Minibinder variants against a bacterial UBP-type domain-containing protein

Target sequence: MKCKHLSEIREVTPSADGCEECLKMGSTWVHLRLCLICGHVGCCDSSVNKHATKHFHSSKHPIMQSFEPGEDWRWCYVDQTEV

Starting minibinder, 65 residues: GSMNENELHTAFSPSFIYFVMKIIRRNPGLSDEELADLVEERIRGGPRVPRAMLREGIRSLKRML

Predicted starting complex, target first:
């Protein structure tokens, strides 16, 4: 079955040129993720703070995309599948 | 086991294949296990690829390069 959350994807503007929360608190990240619903830029689960996953838990926005140069894979947190 | 080109495109999206190929090309000399570690680290918290499937995909992509 196709992921039903693809219809929630919007044209988004990245919220920052790094992990939004890390930039505010003076922390670091390993890799970046872009929320395709609202444009939140957060750090990956290899990062100490895991802000992208925390964003999913707080917002319930289902679809993120890699925000690393040359990477465009996407992931649905709700269905746990690549989209 | 090995995967041919059609099997790769059934198992993995074009975007994921491209991403893995870049990892392979940027890291000549790493073993299949080391390459799989790099892929898993970069996708952590996202796509969950069975380790055996990832290893077979890497082996197949290396043969195509």
């Amino acid at each position: 079955m196709k992921c039903k959350h693809l219809s929630e994807i919007r044209e988004v503007t990245p919220s920052a040129d790094g992990c939004e929360e890390c930039l505010k608190m003076g922390s670091t990240w390993v890799h970046l993720r872009l929320c395709l619903i609202c444009g939140h830029v957060g750090c990956c689960d290899s990062s100490v703070n895991k802000h992208a996953t925390k964003h999913f838990h707080s917002s319930k926005h289902p679809i993120m995309q890699s925000f690393e140069p040359g990477e465009d894979w996407r992931w649905c947190y709700v269905d746990q599948t690549e989209v | 086991g090995s995967m041919n080109e059609n099997e790769l495109h059934t198992a993995f999206s074009p975007s994921f294949i491209y991403f893995v190929m870049k990892i392979i090309r940027r890291n000549p000399g790493l073993s299949d296990e080391e390459l799989a570690d790099l892929v898993e680290e970069r996708i952590r918290g996202g796509p969950r690829v069975p380790r055996a499937m990832l290893r077979e995909g890497i082996r197949s992509l290396k043969r195509m390069l």

The site on the bacterial UBP-type domain-containing protein combined strand residues (Arg33, Met64, Trp75, Gln80, Glu82) with loop residues (Val30, His31, Asp45, Ser46, Glu68, Pro69, Glu71, Asp72, Trp73, Tyr77). All structures and binding changes here were computed from modelled interfaces, and none was measured. Each mutant was made from the best binder so far, called the incumbent, and compared with it. Mutated residues always belong to the binder.

E41Q/G46R changed Glu41 in helix 3, which hydrogen-bonded to target Ser46 through side chain and backbone, and loop residue Gly46, which grazed target Met64 and Trp75. Predicted affinity fell, and the starting design stayed. The mutant could not be placed reliably, so crowding by arginine or a cost of losing the glutamate charge could only be guessed at.

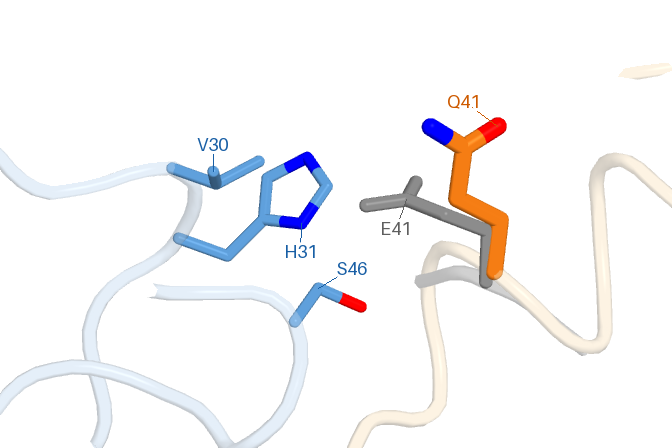
E41Q, with the old side chain in gray, the new one in orange, and target Val30, His31 and Ser46 in blue. These views use one predicted model apiece and draw its polar contacts as dashes; a bond that most other predictions lack is treated as absent in the text.

R42K/P47V replaced Arg42 in helix 3, which hydrogen-bonded to target His31, formed a salt bridge with target Glu71 and reached target Arg33 through its backbone. Loop residue Pro47 had rested on target Trp73 and Trp75. The pair was predicted to be harmful, and no dependable complex emerged. Lysine keeps the charge but may not reproduce arginine's hydrogen bonds, while valine lacks the ring that stiffens a loop.

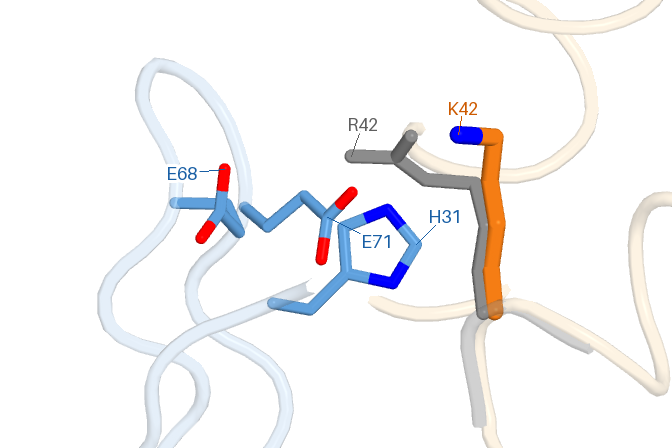
R42K beside target His31, Glu68 and Glu71.

E41Q/I43Y altered the partner of target Ser46 together with Ile43, a helix 3 residue lying against target Trp73. Predicted affinity was lower, with no trustworthy binding geometry. Tyrosine may be too bulky beside the tryptophan, though E41Q could also have contributed.

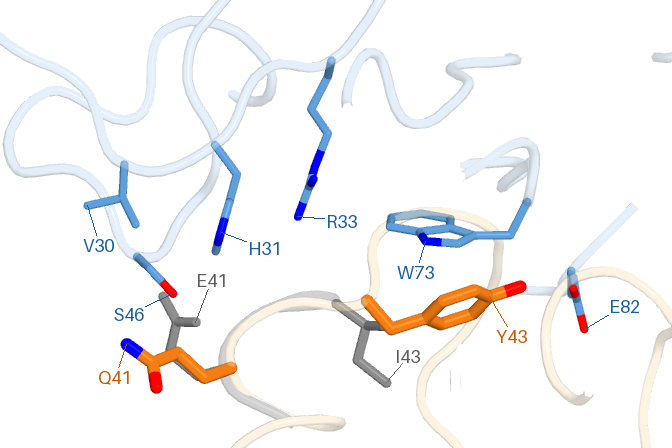
E41Q/I43Y with target Val30, His31, Arg33, Ser46, Trp73 and Glu82.

E41L/I43Y changed the same contacts with target Ser46 and Trp73, this time with leucine at binder position 41. Predicted affinity again fell, and the placement was uncertain. Leucine's side chain cannot hydrogen-bond, but the shared tyrosine could equally explain both mutants.

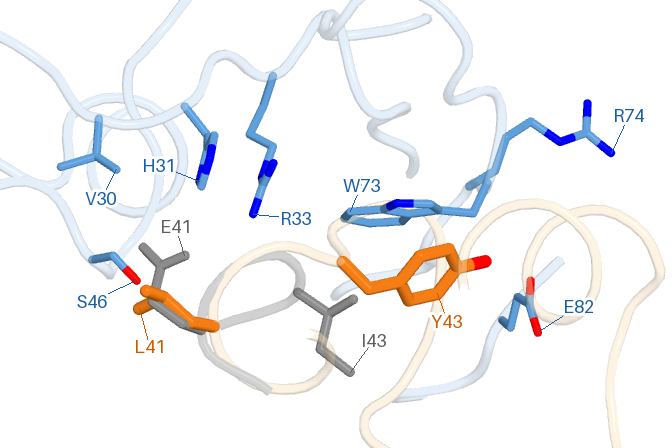
E41L/I43Y amid target residues including His31, Ser46 and Trp73.

F16M/R42D replaced Phe16 in helix 2, which brushed target Glu82, and the arginine spanning target His31 and Glu71. This was predicted to be harmful, and the model settled on no clear arrangement. A short, negative aspartate seems poorly suited to face a glutamate, although its effect was not isolated.

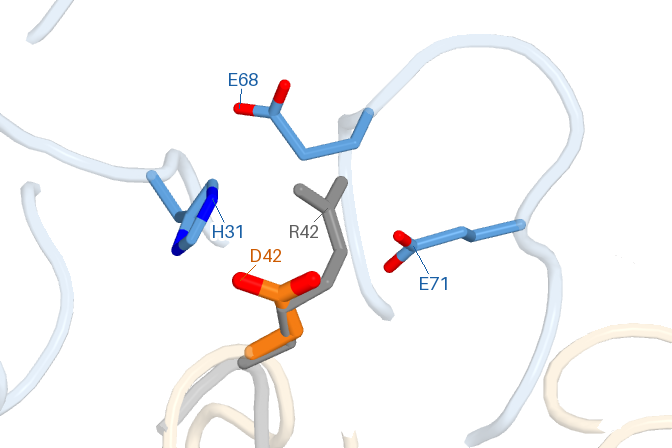
R42D near target His31, Glu68 and Glu71.

S13L/F19L changed loop residue Ser13, which hydrogen-bonded to target Glu82, and Phe19 in helix 2, which lay against target Glu71 and Trp73. Predicted affinity rose sharply, and this mutant became the incumbent. Leu13 leaned on target Glu82 and Val83, while Leu19 kept the phenylalanine's partners. Elsewhere, binder Ser15 gained contact with target Trp73, and binder Lys22 gained a salt bridge to target Glu71 and a hydrogen bond to the backbone of target Pro69. The smaller residue at 19 may have let helix 2 settle closer, but neither mutation was tested alone.

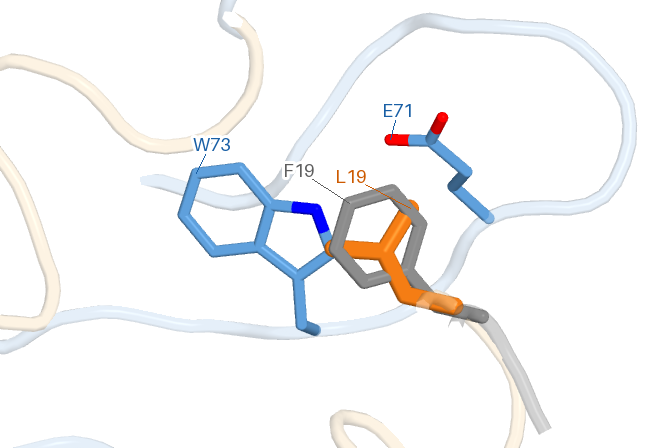
F19L with target Glu71 and Trp73.

Y18Q/K22M altered helix 2 at Tyr18, which skimmed target Gly70, and Lys22, which held target Pro69 and Glu71. Predicted affinity fell steeply, leaving no reliable complex. Methionine approximates lysine's length without its charged amine, so losing those polar links was a plausible cause.

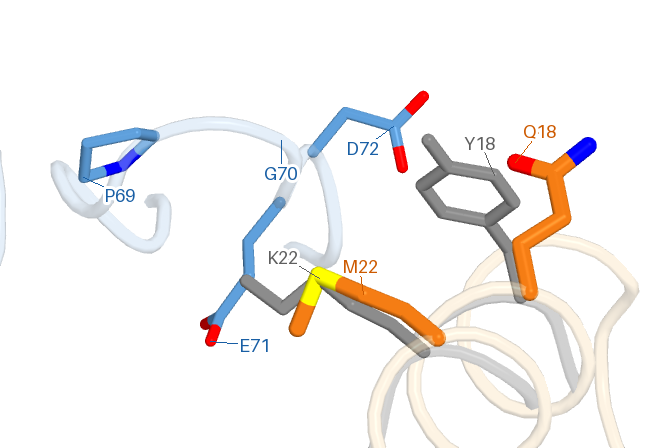
Y18Q/K22M alongside target Pro69, Gly70, Glu71 and Asp72.

Y18R/L19F replaced the tyrosine near target Gly70 and returned Leu19, against target Glu71 and Trp73, to phenylalanine. The pair was predicted to be harmless but no real gain, so the incumbent stayed. Arg18 formed a salt bridge with target Asp72, Phe19 kept the same partners, and binder Phe16 gained contact with target Glu82. Binder Ser15 lost its hydrogen bond to target Asp72, and binder Arg42 its packing against target Glu71. Perhaps the new bridge offset a cost of phenylalanine, or position 19 mattered little in this background.

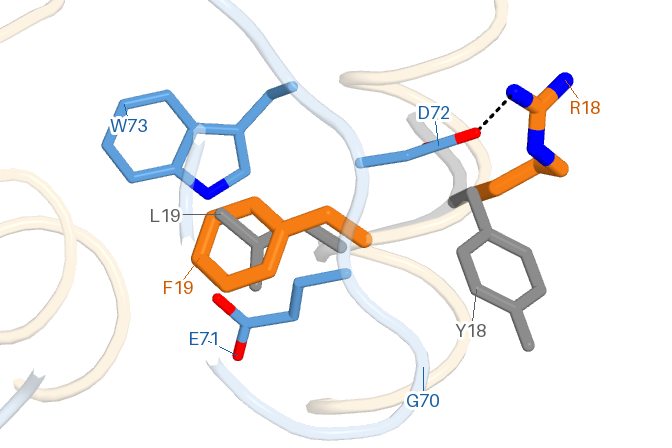
Y18R/L19F facing target Gly70, Glu71, Asp72 and Trp73.

L13A/R44G shortened Leu13, beside target Glu82 and Val83, and loop residue Arg44, which lay along target Asp45 and hydrogen-bonded to target Ser46 and, through its backbone, Arg33. Predicted affinity was much lower, and the binder's position was unresolved. Both mutations probably removed contact surface, and glycine may also have loosened the loop.

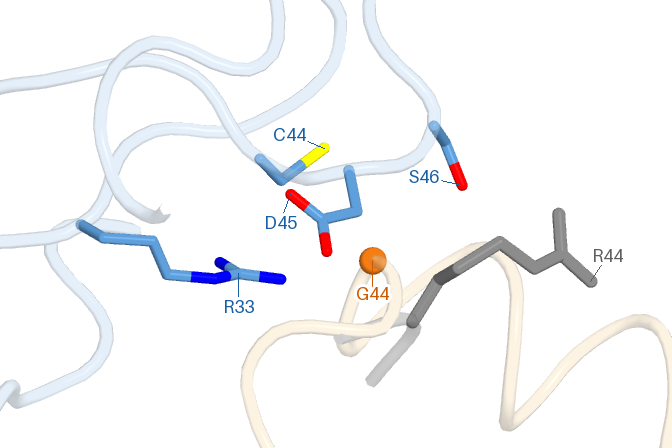
R44G with target Arg33, Cys44, Asp45 and Ser46.

K22R/G46R put arginine in place of the lysine linked to target Pro69 and Glu71 and the glycine near target Met64 and Trp75. It was predicted to be very harmful, with no credible placement. Position 22 kept its charge, so the likelier explanations were altered hydrogen-bond geometry there or crowding at binder position 46.

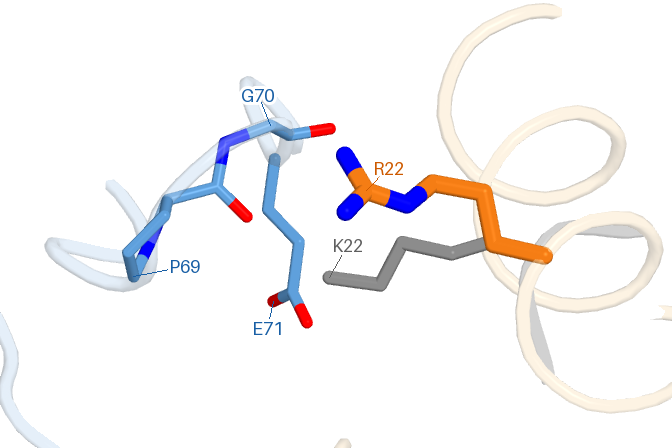
K22R beside target Pro69, Gly70 and Glu71.

K22Q/G46K revisited those residues, the lysine at target Pro69 and Glu71 and the glycine by target Met64 and Trp75. Predicted affinity fell a long way, and new contacts could not be assigned. Glutamine cannot form a salt bridge, and lysine may not fit the space glycine occupied.

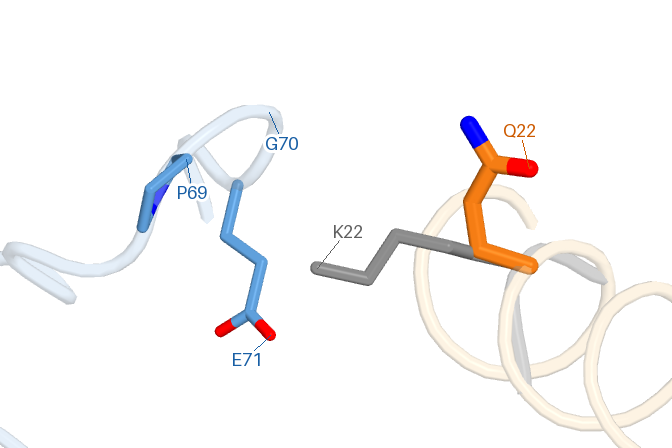
K22Q near target Pro69, Gly70 and Glu71.

E41K/R44A changed Glu41, then hydrogen-bonded to target His31 and Ser46, and Arg44, which engaged target Arg33, Asp45 and Ser46. Predicted affinity was far lower, although the complex could still be modelled. Lys41 kept only its backbone bond to target Ser46. Ala44 retained the bond to target Arg33, touched target Asp45 and Ser46, and bonded backbone to backbone with that aspartate. Binder Ser15 lost its hydrogen bond to target Asp72. Backbone contacts apparently could not make up for the altered charges and lost side-chain bonds.

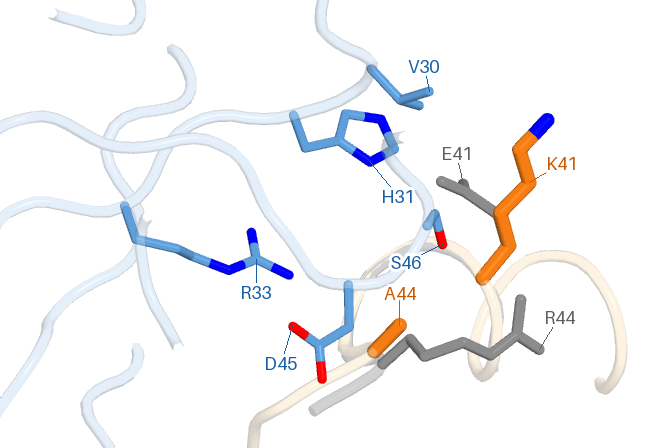
E41K/R44A with target Val30, His31, Arg33, Asp45 and Ser46.

L13F/P47R exchanged the leucine against target Glu82 and Val83 and the proline against target Trp73, Trp75 and Glu82. Predicted affinity fell heavily, without a well-defined complex. Proline's ring sits well on aromatic faces, a fit that flexible arginine may have lost, though the larger Phe13 could share the blame.

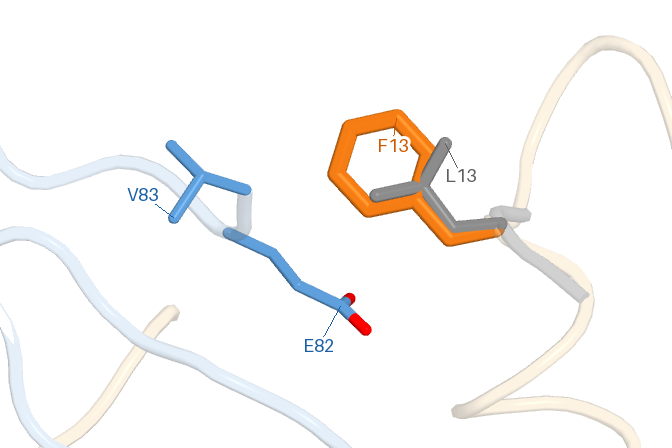
L13F next to target Glu82 and Val83.

I43F/G46I enlarged Ile43, which rested on target Trp73, and Gly46, which lightly touched target Met64 and Trp75. The mutant was predicted to be very harmful, and its orientation on the target remained unclear. An aromatic ring at 43 or a branched side chain at 46 may have overfilled the space around the two tryptophans.

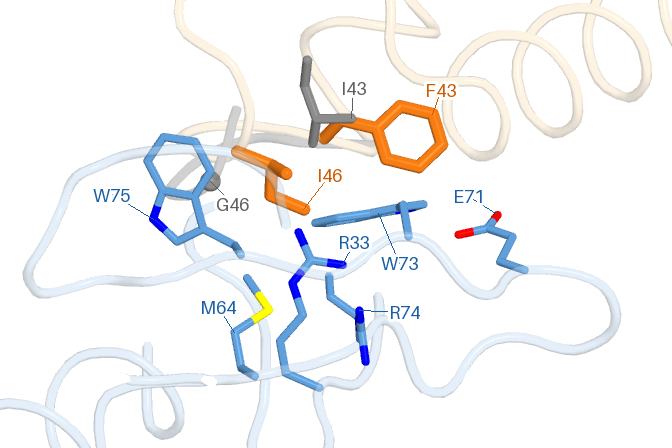
I43F/G46I with target Arg33, Met64, Glu71, Trp73, Arg74 and Trp75.

L13S/Y18E returned Leu13, which touched target Glu82 and Val83, to serine and replaced Tyr18 at the edge of target Gly70. The pair was predicted to be helpful, and the mutant became the incumbent, carrying Leu19 forward. Ser13 regained its hydrogen bond to target Glu82, Glu18 made no lasting target contact, and binder Pro47 lost its contact with target Glu82. These contacts did not clearly explain the gain, but Leu13 was evidently dispensable in this background.

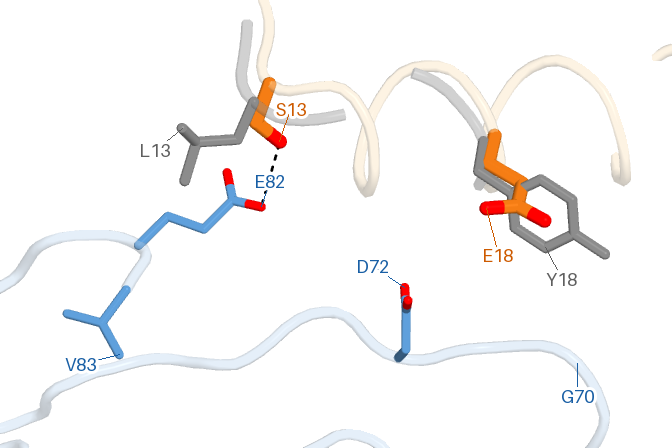
L13S/Y18E with target Gly70, Asp72, Glu82 and Val83.

R42Q/G45F changed Arg42, which engaged target His31, Arg33 and Glu71, and loop residue Gly45, which lay just within reach of target Asp45, Met64, Trp75 and Tyr77. Predicted affinity fell sharply, and no convincing complex formed in the model. Neutral glutamine cannot keep the salt bridge, and a phenyl ring may have found no room among the glycine's neighbors.

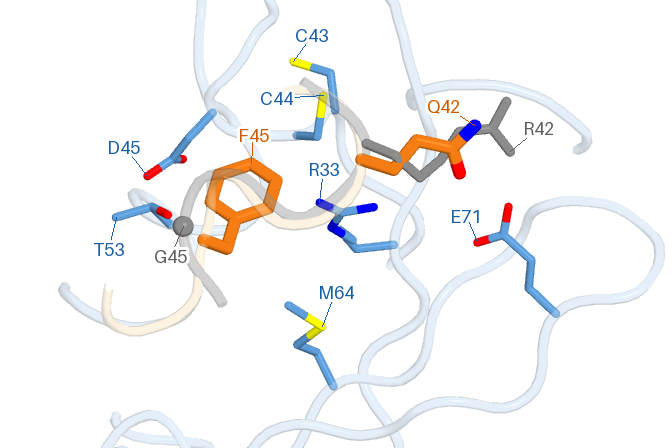
R42Q/G45F among target residues including Arg33, Asp45, Met64 and Glu71.

R42L/G45N put leucine at the position spanning target His31 and Glu71, and asparagine at the glycine beside target Asp45 and Tyr77. Predicted affinity was far lower, with the binding mode in doubt. Leucine offers neither charge nor side-chain hydrogen bonds, which could account for the result, so the tolerance for asparagine remained unknown.

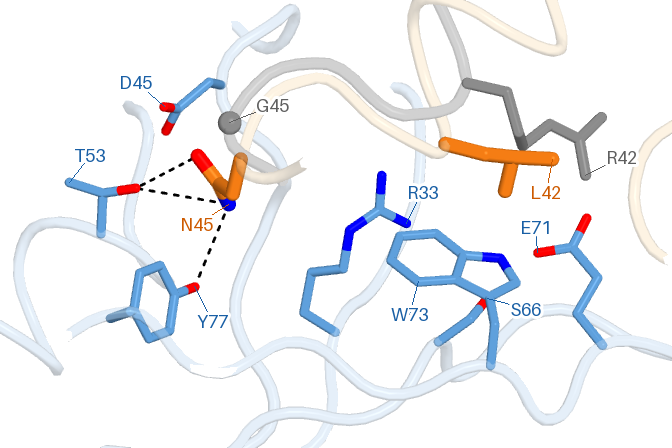
R42L/G45N with target residues including Arg33, Asp45, Glu71, Trp73 and Tyr77.

K22H/P47A replaced the lysine bonded to target Pro69 and Glu71 and the proline lying on target Trp73 and Trp75. This combination was predicted to be strongly harmful, and its contacts could not be read with confidence. Histidine is shorter than lysine and mostly uncharged, so it may have missed both partners, while alanine would cover less of the tryptophans.

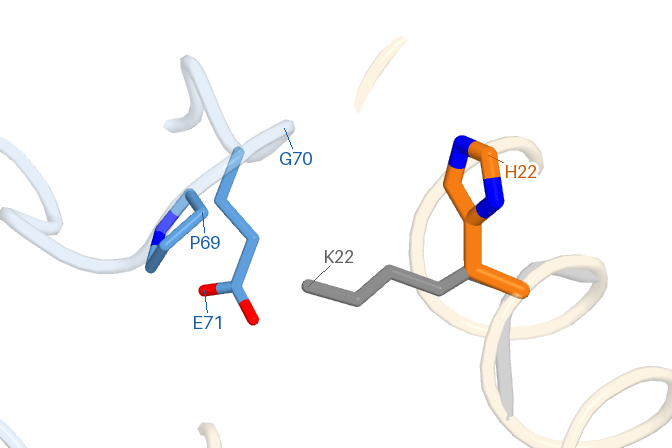
K22H beside target Pro69, Gly70 and Glu71.

R42Y/G46H introduced rings at Arg42, the partner of target His31 and Glu71, and at Gly46, next to target Met64 and Trp75. Predicted affinity fell far below the incumbent's, and the model gave no firm placement. The likely causes were tyrosine's inability to pair with the glutamate's charge, histidine's bulk in the loop, or both.

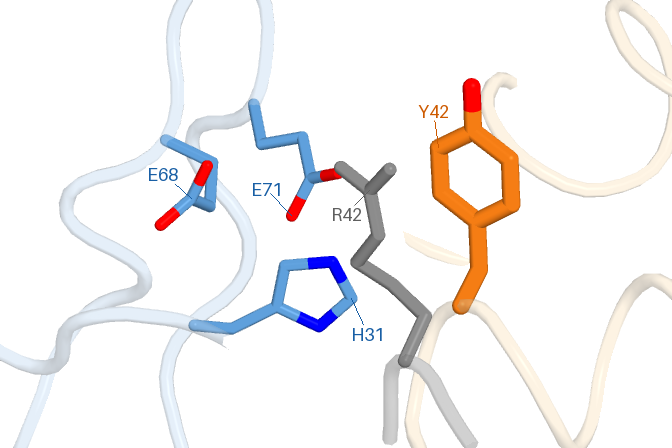
R42Y facing target His31, Glu68 and Glu71.

The best design overall was the L13S/Y18E mutant. It differed from the start only by Y18E/F19L, and its predicted affinity was far higher. Its interface was modelled with confidence and also included a hydrogen bond from binder Arg48 to target Gln80.

Final sequence: GSMNENELHTAFSPSFIELVMKIIRRNPGLSDEELADLVEERIRGGPRVPRAMLREGIRSLKRML

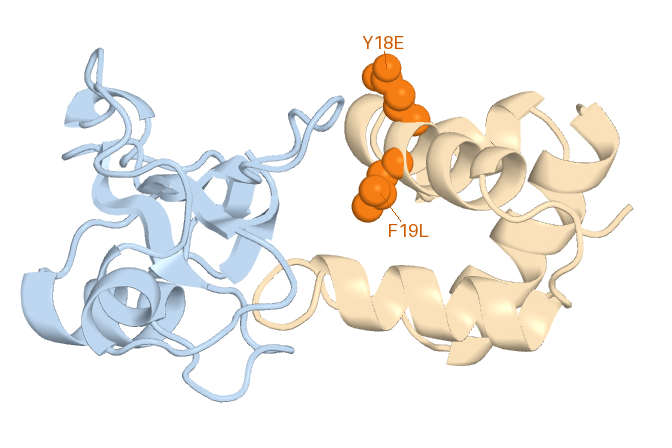
The final complex, with the target in pale blue, the binder in pale orange, and the side chains of Y18E/F19L as orange spheres.

The predictions favored a binder that covered target Trp73 and Trp75 with compact nonpolar residues and met the nearby acidic loops with positive ones. Binder Leu19, Ile43 and Pro47 supplied the packing. Binder Lys22 and Arg42 paired with target Glu71, binder Glu41 and Arg44 held target Ser46, and the small polar Ser13 and Ser15 of the binder hydrogen-bonded to target Glu82 and Asp72, respectively. Binder positions 13, 18 and 19 allowed some variation, and 18 needed no direct target contact.

The predictions disfavored aromatic residues at binder position 43, added side chains at binder Gly45 or Gly46, and every replacement tried for binder Lys22, Glu41, Arg42, Arg44 or Pro47, even swaps between lysine and arginine. Since all mutations came in pairs, these preferences were inferred from recurring patterns and were not established for any one residue.